Interviewer: How does a binder grip a helical surface where acidic side chains lie beside exposed aromatic rings? That is the problem on this HAMP domain-containing protein from Simiduia.

The target sequence is: MTHICISDAIEILEELVACLDDAYWEAGTIEDKDRFYNLIYAINRELSELSKLSVQDHNLAYERISLEFTQAKDRLNALKNSVDTQVLRSRTAQHLADCLVSMQQMLG

The starting minibinder, 76 residues long, is: SAQLNRFLRMTLTLLSQRFERNSKKTGEPAVRAARVILSRARDVLSKAEEYGAEEDIKERARAMIEAAEEYLRRFA

In silico complex, binder last:
């Protein structure tokens, strides 16, 4: 069982947002761009909640805070299984897949 | 468009939050993070210019670039 601290969670989520940002620009349809935007929005809600905690609290074990990220978890896991079907550059697809694995491991 | 402006504004908010946390630190990891923030802010400005985003988005991107460059001049 992997338990990570809030500081580690922030790093994983920031990297995941960077991957999704690249996917947003590379997406070929407005529908796919909206899907990536909504995932980034949900992750950003979680990052915003984590940024409200004091620096001393960043060593505490990470647990999800926001409803938006909790509701997005299944969509992010589904994306992990379908990265190949997105119209993305190979490097972006590989980086996104790796980031989604890290997020999944973080959430246990 | 409204969707483009929303996306770029969201990106700038995330970069600003990341920079605020990072600016309290020094050392190699903080320098690396500042370089990433600078690169992402430059990309935001480039996209904003290419797609005709609102002027306040461009100004925010320029301010982020300047802040990240100043951090790097001091600590890199």

Designer: Every structure and binding effect here is computed, and none is measured. The binder's first helix lays F7 and M10 against target Y37 and I40, and pairs R18 and R21 with target E14. Its second helix brings R40 to target D21.

Interviewer: Take each binder variant against the parent sequence, meaning the best design so far. Briefly, F7R/V36K and binding?

Designer: No predicted effect, so the parent stays. Binder position 7 trades packing around target Y24, W25 and Y37 for a salt bridge to target D34, while binder K36 pairs with target D22. The binder sits differently, and the new charge pairs may offset the lost packing.

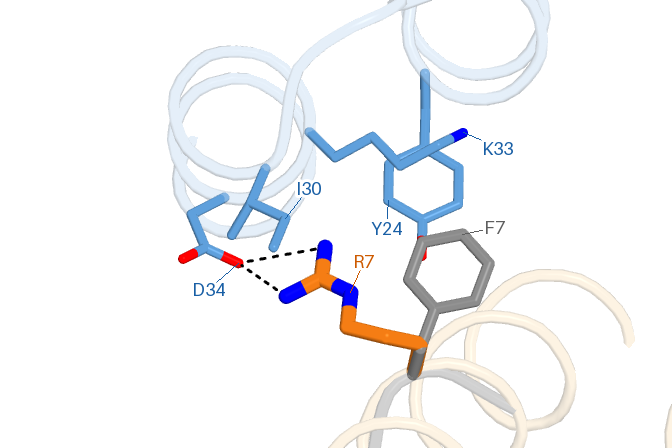
F7R near target Y24, K33 and D34, the old binder overlaid on the new pose, with the old side chain gray, the new orange and target residues blue. The close-ups each come from a single predicted structure, whose polar contacts are dashed; some don't hold up in repeat predictions, and the text doesn't count them.

Interviewer: Does M10L/K47I lose or gain affinity?

Designer: Neither, by prediction. In a changed pose, binder L10 keeps target Y37 but gives up I40 and Y41, and binder I47 lacks the lysine's contact with target W25. The contacts don't explain why this costs so little.

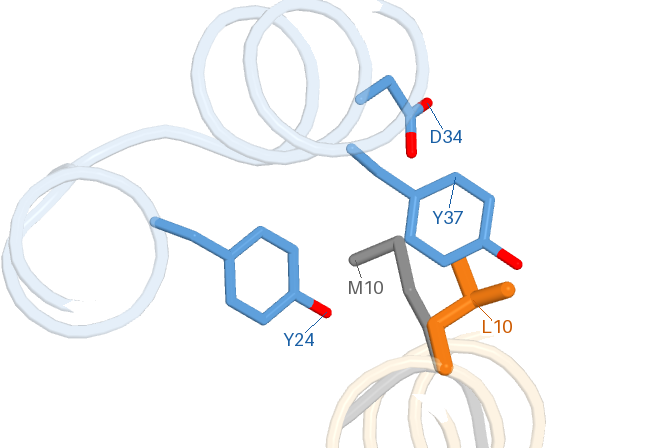
M10L near target Y24, D34 and Y37, with the old binder overlaid.

Interviewer: Estimate whether R18E improves, impairs or maintains binding.

Designer: It likely impairs it severely. Binder R18 forms a salt bridge with target E14, and the variant has no reliable bound arrangement. Facing one carboxylate with another plausibly turns attraction into repulsion.

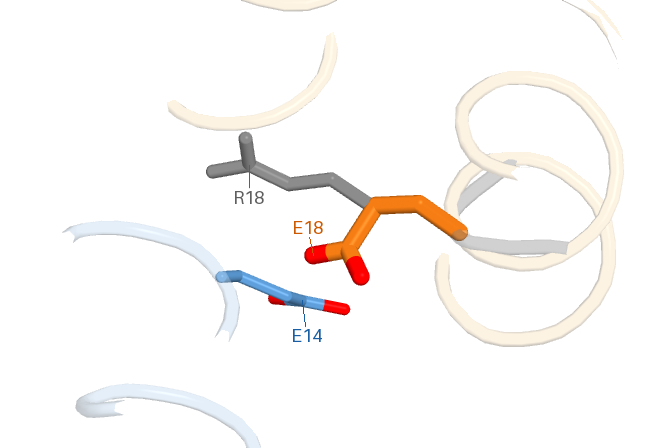
R18E laid onto the parent's pose, beside target E14.

Interviewer: Is F7M likely to make the binder stickier?

Designer: Yes, likely stickier, and it enters the parent sequence. Methionine touches the same target residues as phenylalanine: D21, Y24, W25, Y37 and I40. Its flexible chain may let the helix settle better, since binder T11 gains a hydrogen bond to target D21, binder L14 reaches target V17, and binder D43 no longer crowds the like charge of target D21.

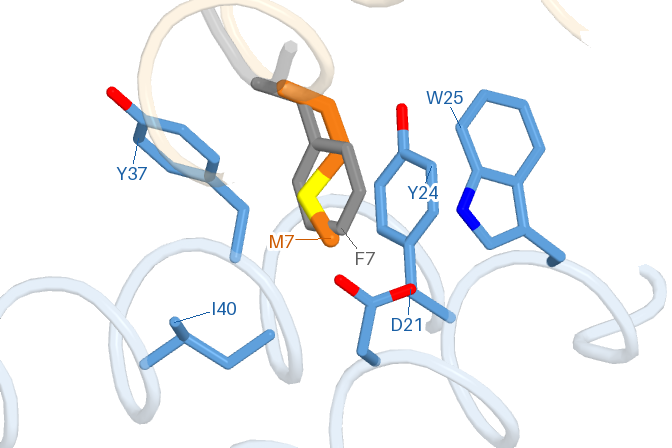
F7M among target D21, Y24, W25, Y37 and I40.

Interviewer: Briefly, L4I/V44A and binding?

Designer: A predicted improvement, and both mutations carry forward. Binder position 4 rests on target W25 before and after, while position 44, on the second helix, has no lasting target contact. Binder D43 even returns close to target D21. The contacts don't explain the gain, and neither mutation can take sole credit.

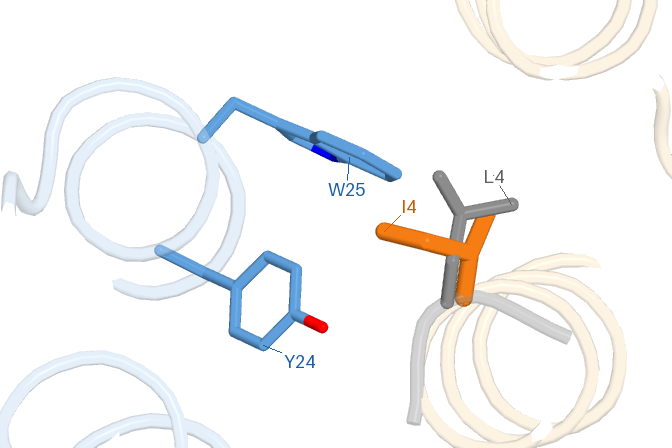
L4I beside target Y24 and W25.

Interviewer: Does M10F/R18A lose or gain affinity relative to that parent?

Designer: Neither is expected, so the parent stays. Binder F10 covers target Y37, I40 and Y41 as methionine does, but A18 loses the salt bridge to target E14. New hydrogen bonds, from binder Q17 to target N44 and binder R21 to target S51, may compensate.

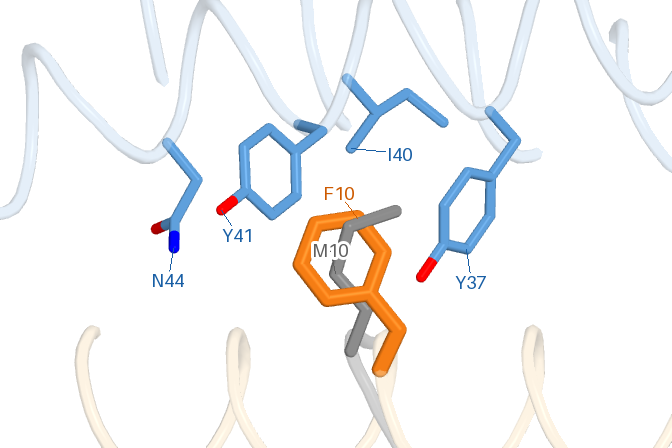
M10F against target Y37, I40, Y41 and N44.

Interviewer: What is your estimate for T11A?

Designer: It likely impairs binding greatly. Alanine lacks the hydroxyl that binder T11 offers to target D21, and instead leans on target W25 in a different pose. That hydrogen bond probably helps hold the first helix in register.

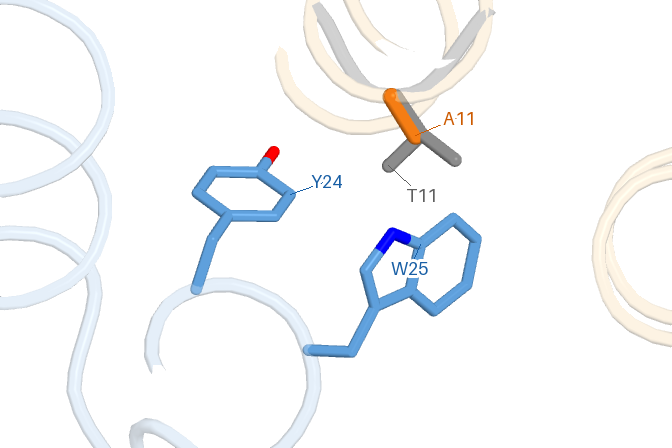
T11A near target Y24 and W25, with the old binder overlaid.

Interviewer: Is Q3E/M10Q likely to make the binder stickier?

Designer: No, likely unchanged. Binder position 3 loses its hydrogen bond to target D34 and only grazes target Y24. Binder Q10 still lies along target Y37, I40 and Y41, suggesting that a neutral polar chain of similar length can stand in for methionine.

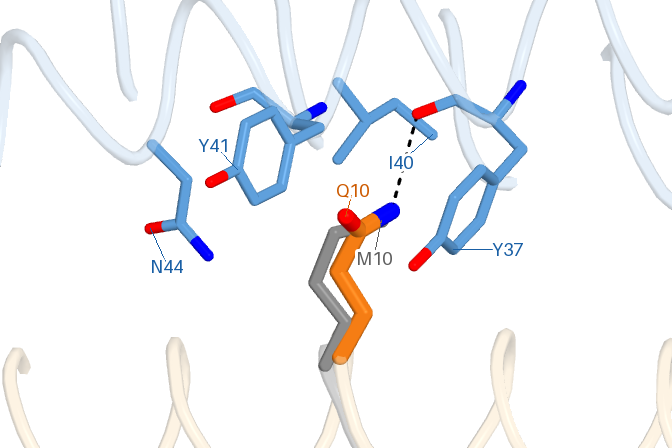
M10Q against target Y37, I40, Y41 and N44.

Interviewer: Briefly, R40A and binding?

Designer: A large predicted loss. Binder R40 packs against target A18 and forms a salt bridge with target D21. Alanine supplies neither the reach nor the charge, and the variant cannot be placed with confidence.

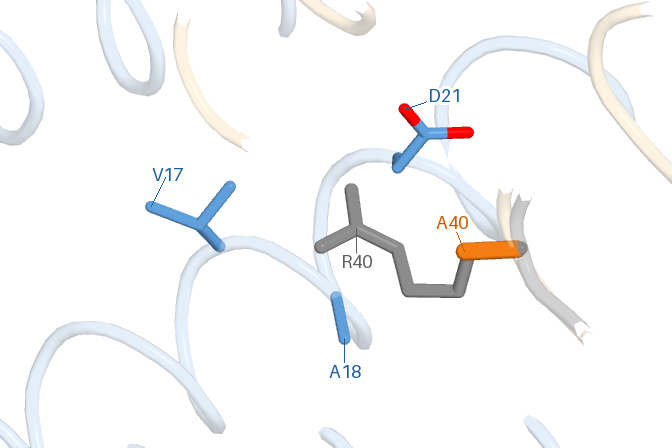
R40A laid onto the parent's pose, near target V17, A18 and D21.

Interviewer: Does M10R/L14K lose or gain affinity?

Designer: It is predicted to lose a great deal. Binder R10 abandons the patch around target Y37 to pair with target D21, which loses its contacts with binder M7 and T11. Binder K14 gives up leucine's packing against target N44 and just brushes target V17. A new salt bridge may displace better interactions, though either mutation could be responsible.

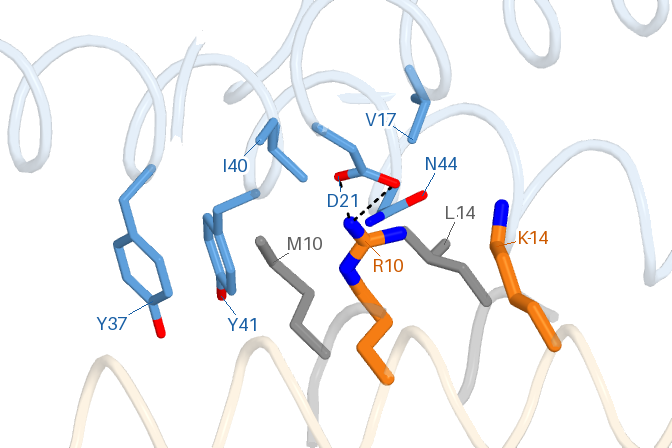
M10R/L14K among target V17, D21, Y37 and N44.

Interviewer: Estimate the effect of R40T.

Designer: It likely impairs binding severely, again leaving no dependable pose. Threonine is polar but short and uncharged. Together with the alanine result, this suggests that binder position 40 needs length, positive charge or both to engage target D21.

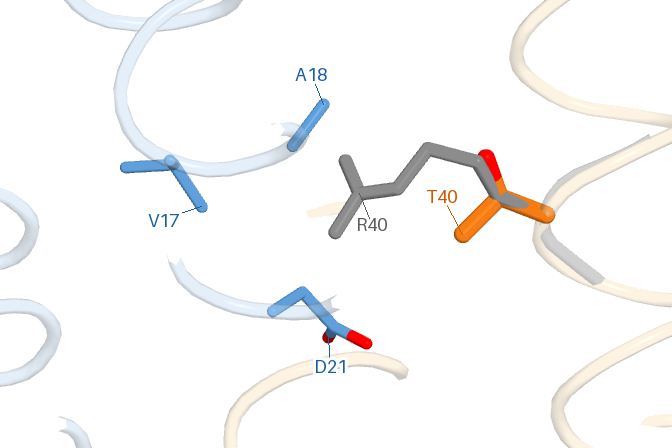
R40T laid onto the parent's pose, near target V17, A18 and D21.

Interviewer: Would M7V make the binder stickier?

Designer: No, likely unchanged, so methionine stays. Valine keeps target Y24, W25 and Y37 but misses D21 and I40. Binder Q3 picks up contacts with both of those tyrosines, while binder R6 loses a salt bridge to target D34. A smaller nonpolar group seems adequate here.

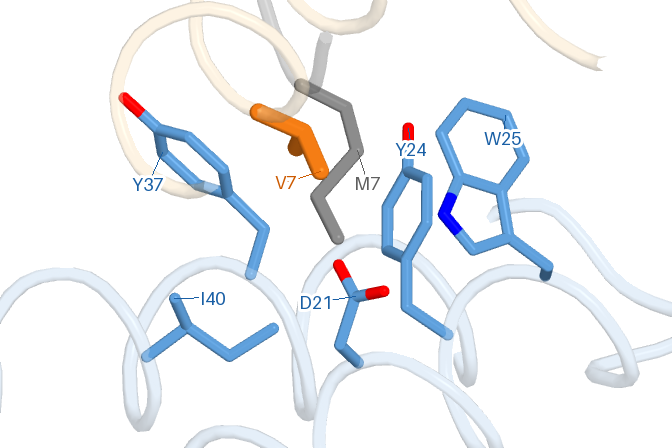
M7V among target D21, Y24, W25, Y37 and I40.

Interviewer: Briefly, R21S and binding?

Designer: Predicted to impair it. Binder R21 makes a second salt bridge to target E14, whereas serine makes no stable contact. Binder R18 alone apparently cannot make up the difference.

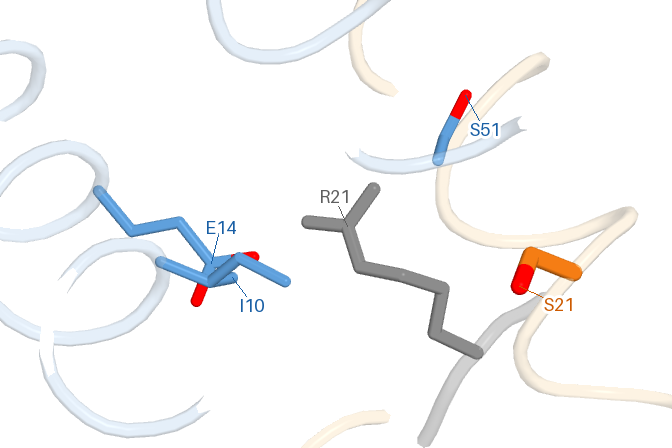
R21S near target I10, E14 and S51.

Interviewer: Does Q17Y/R18E lose or gain affinity?

Designer: It loses modelled affinity. Binder E18 lets go of target E14 and the pose changes. Binder position 17, which only skims target N44 as glutamine, now packs against target D34 and Y37 and makes a backbone hydrogen bond with target Y24. The charge reversal is the likelier culprit, given its effect alone.

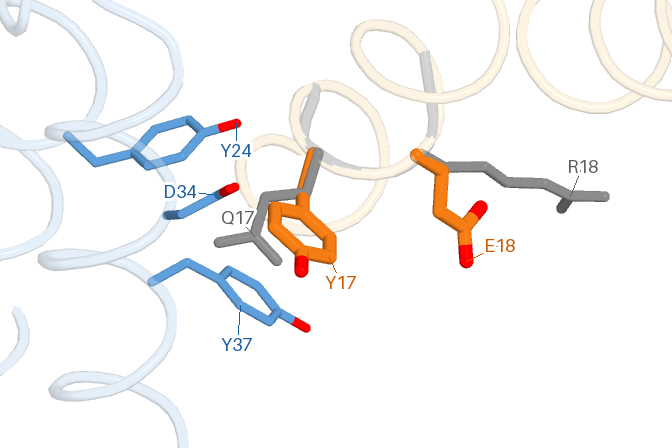
Q17Y/R18E near target Y24, D34 and Y37, with the old binder overlaid.

Interviewer: Estimate whether Q17R improves, impairs or maintains binding.

Designer: It likely improves it, and joins the parent sequence. Arginine turns a glancing touch on target N44 into a hydrogen bond and lies along target L47, S48 and S51. Binder M10 also reaches target N44. Arginine's long chain and hydrogen-bonding tip seem suited to this partly polar stretch.

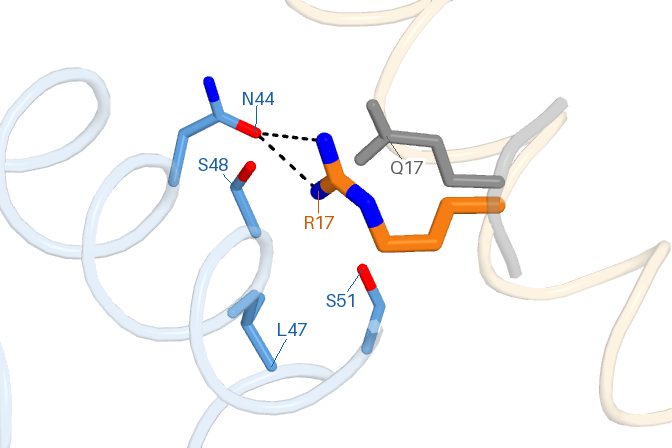
Q17R against target N44, L47, S48 and S51.

Interviewer: Is M7Q/T11D likely to be stickier?

Designer: No, likely far less sticky. Binder Q7 loses methionine's packing and hardly meets target Y24, I30 and K33. Binder D11 leaves target D21 for Y24 and W25 in an altered pose. Lost nonpolar contact and repulsion between the aspartates could both contribute.

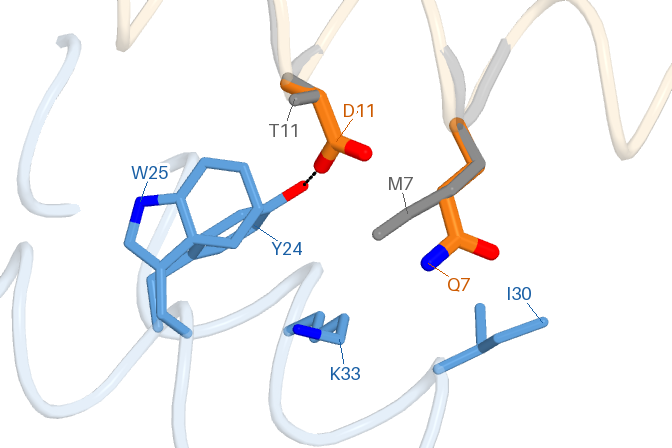
M7Q/T11D near target Y24, W25, I30 and K33, with the old binder overlaid.

Interviewer: Briefly, Q3M/R6Q and binding?

Designer: No computed effect, so neither is kept. Both binder positions give up polar links to target D34, and binder M7 loses target Y37. However, binder M3 packs against target Y24 and K33, and binder Q6 retains target Y37. The links to target D34 appear replaceable.

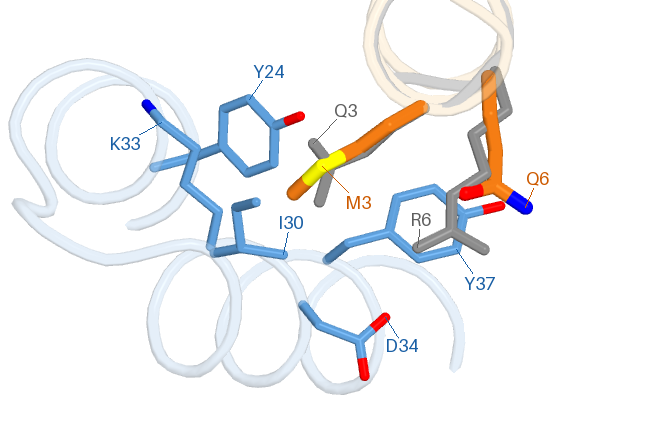
Q3M/R6Q near target Y24, K33, D34 and Y37.

Interviewer: Does R17H/R21Y lose or gain affinity?

Designer: It is expected to lose affinity. Binder H17 keeps none of arginine's contacts, and binder M10 slips off target N44. Binder Y21 exchanges the salt bridge to target E14 for packing against target V55 and H58, with a hydrogen bond to the latter. That apparently doesn't repay the loss of two arginines.

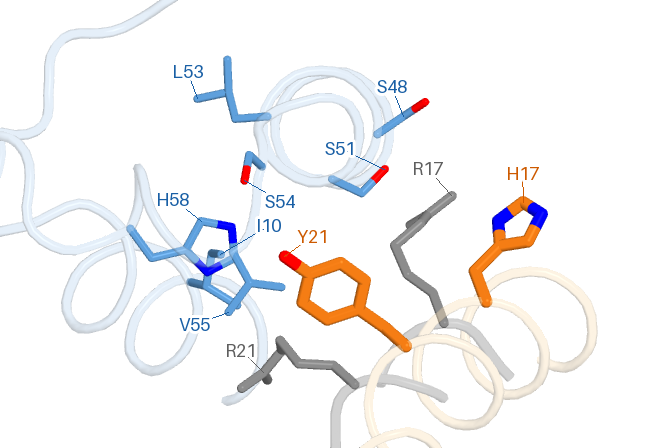
R17H/R21Y near target S48, S51, V55 and H58.

Interviewer: Which design comes out best overall?

Designer: The one carrying L4I/F7M/Q17R/V44A. It is predicted to bind far better than the start, with a confidently modelled interface.

Its sequence is: SAQINRMLRMTLTLLSRRFERNSKKTGEPAVRAARVILSRARDALSKAEEYGAEEDIKERARAMIEAAEEYLRRFA

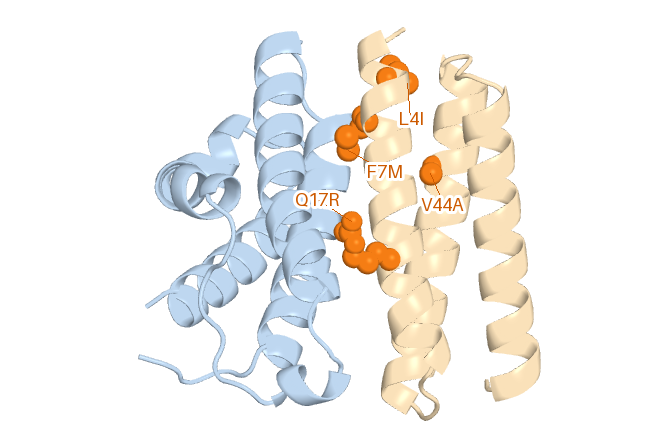
The final complex, with the target pale blue, the binder pale orange and the side chains changed by L4I/F7M/Q17R/V44A as orange spheres.

Interviewer: So what does this target want from a binder?

Designer: The predictions favor well-placed partners for two target acids. Target D21 takes a salt bridge from binder R40 and a hydrogen bond from binder T11, while target E14 takes binder R18 and R21. Another arginine at binder position 17 extends the interface from target N44 to S51.

On the aromatic patch, they favor methionine or valine at binder position 7, with binder I4, L8, K47 and Y51 around target W25. Binder position 10 accepts several uncharged side chains, though each replacement appears only alongside another mutation.

They disfavor short side chains at binder positions 21 and 40, an acid at 18, and loss of the threonine at 11. They also disfavor positive charges at 10 and 14 together, so even on this acidic surface, added charge seems useful only where it preserves the surrounding packing and hydrogen bonds.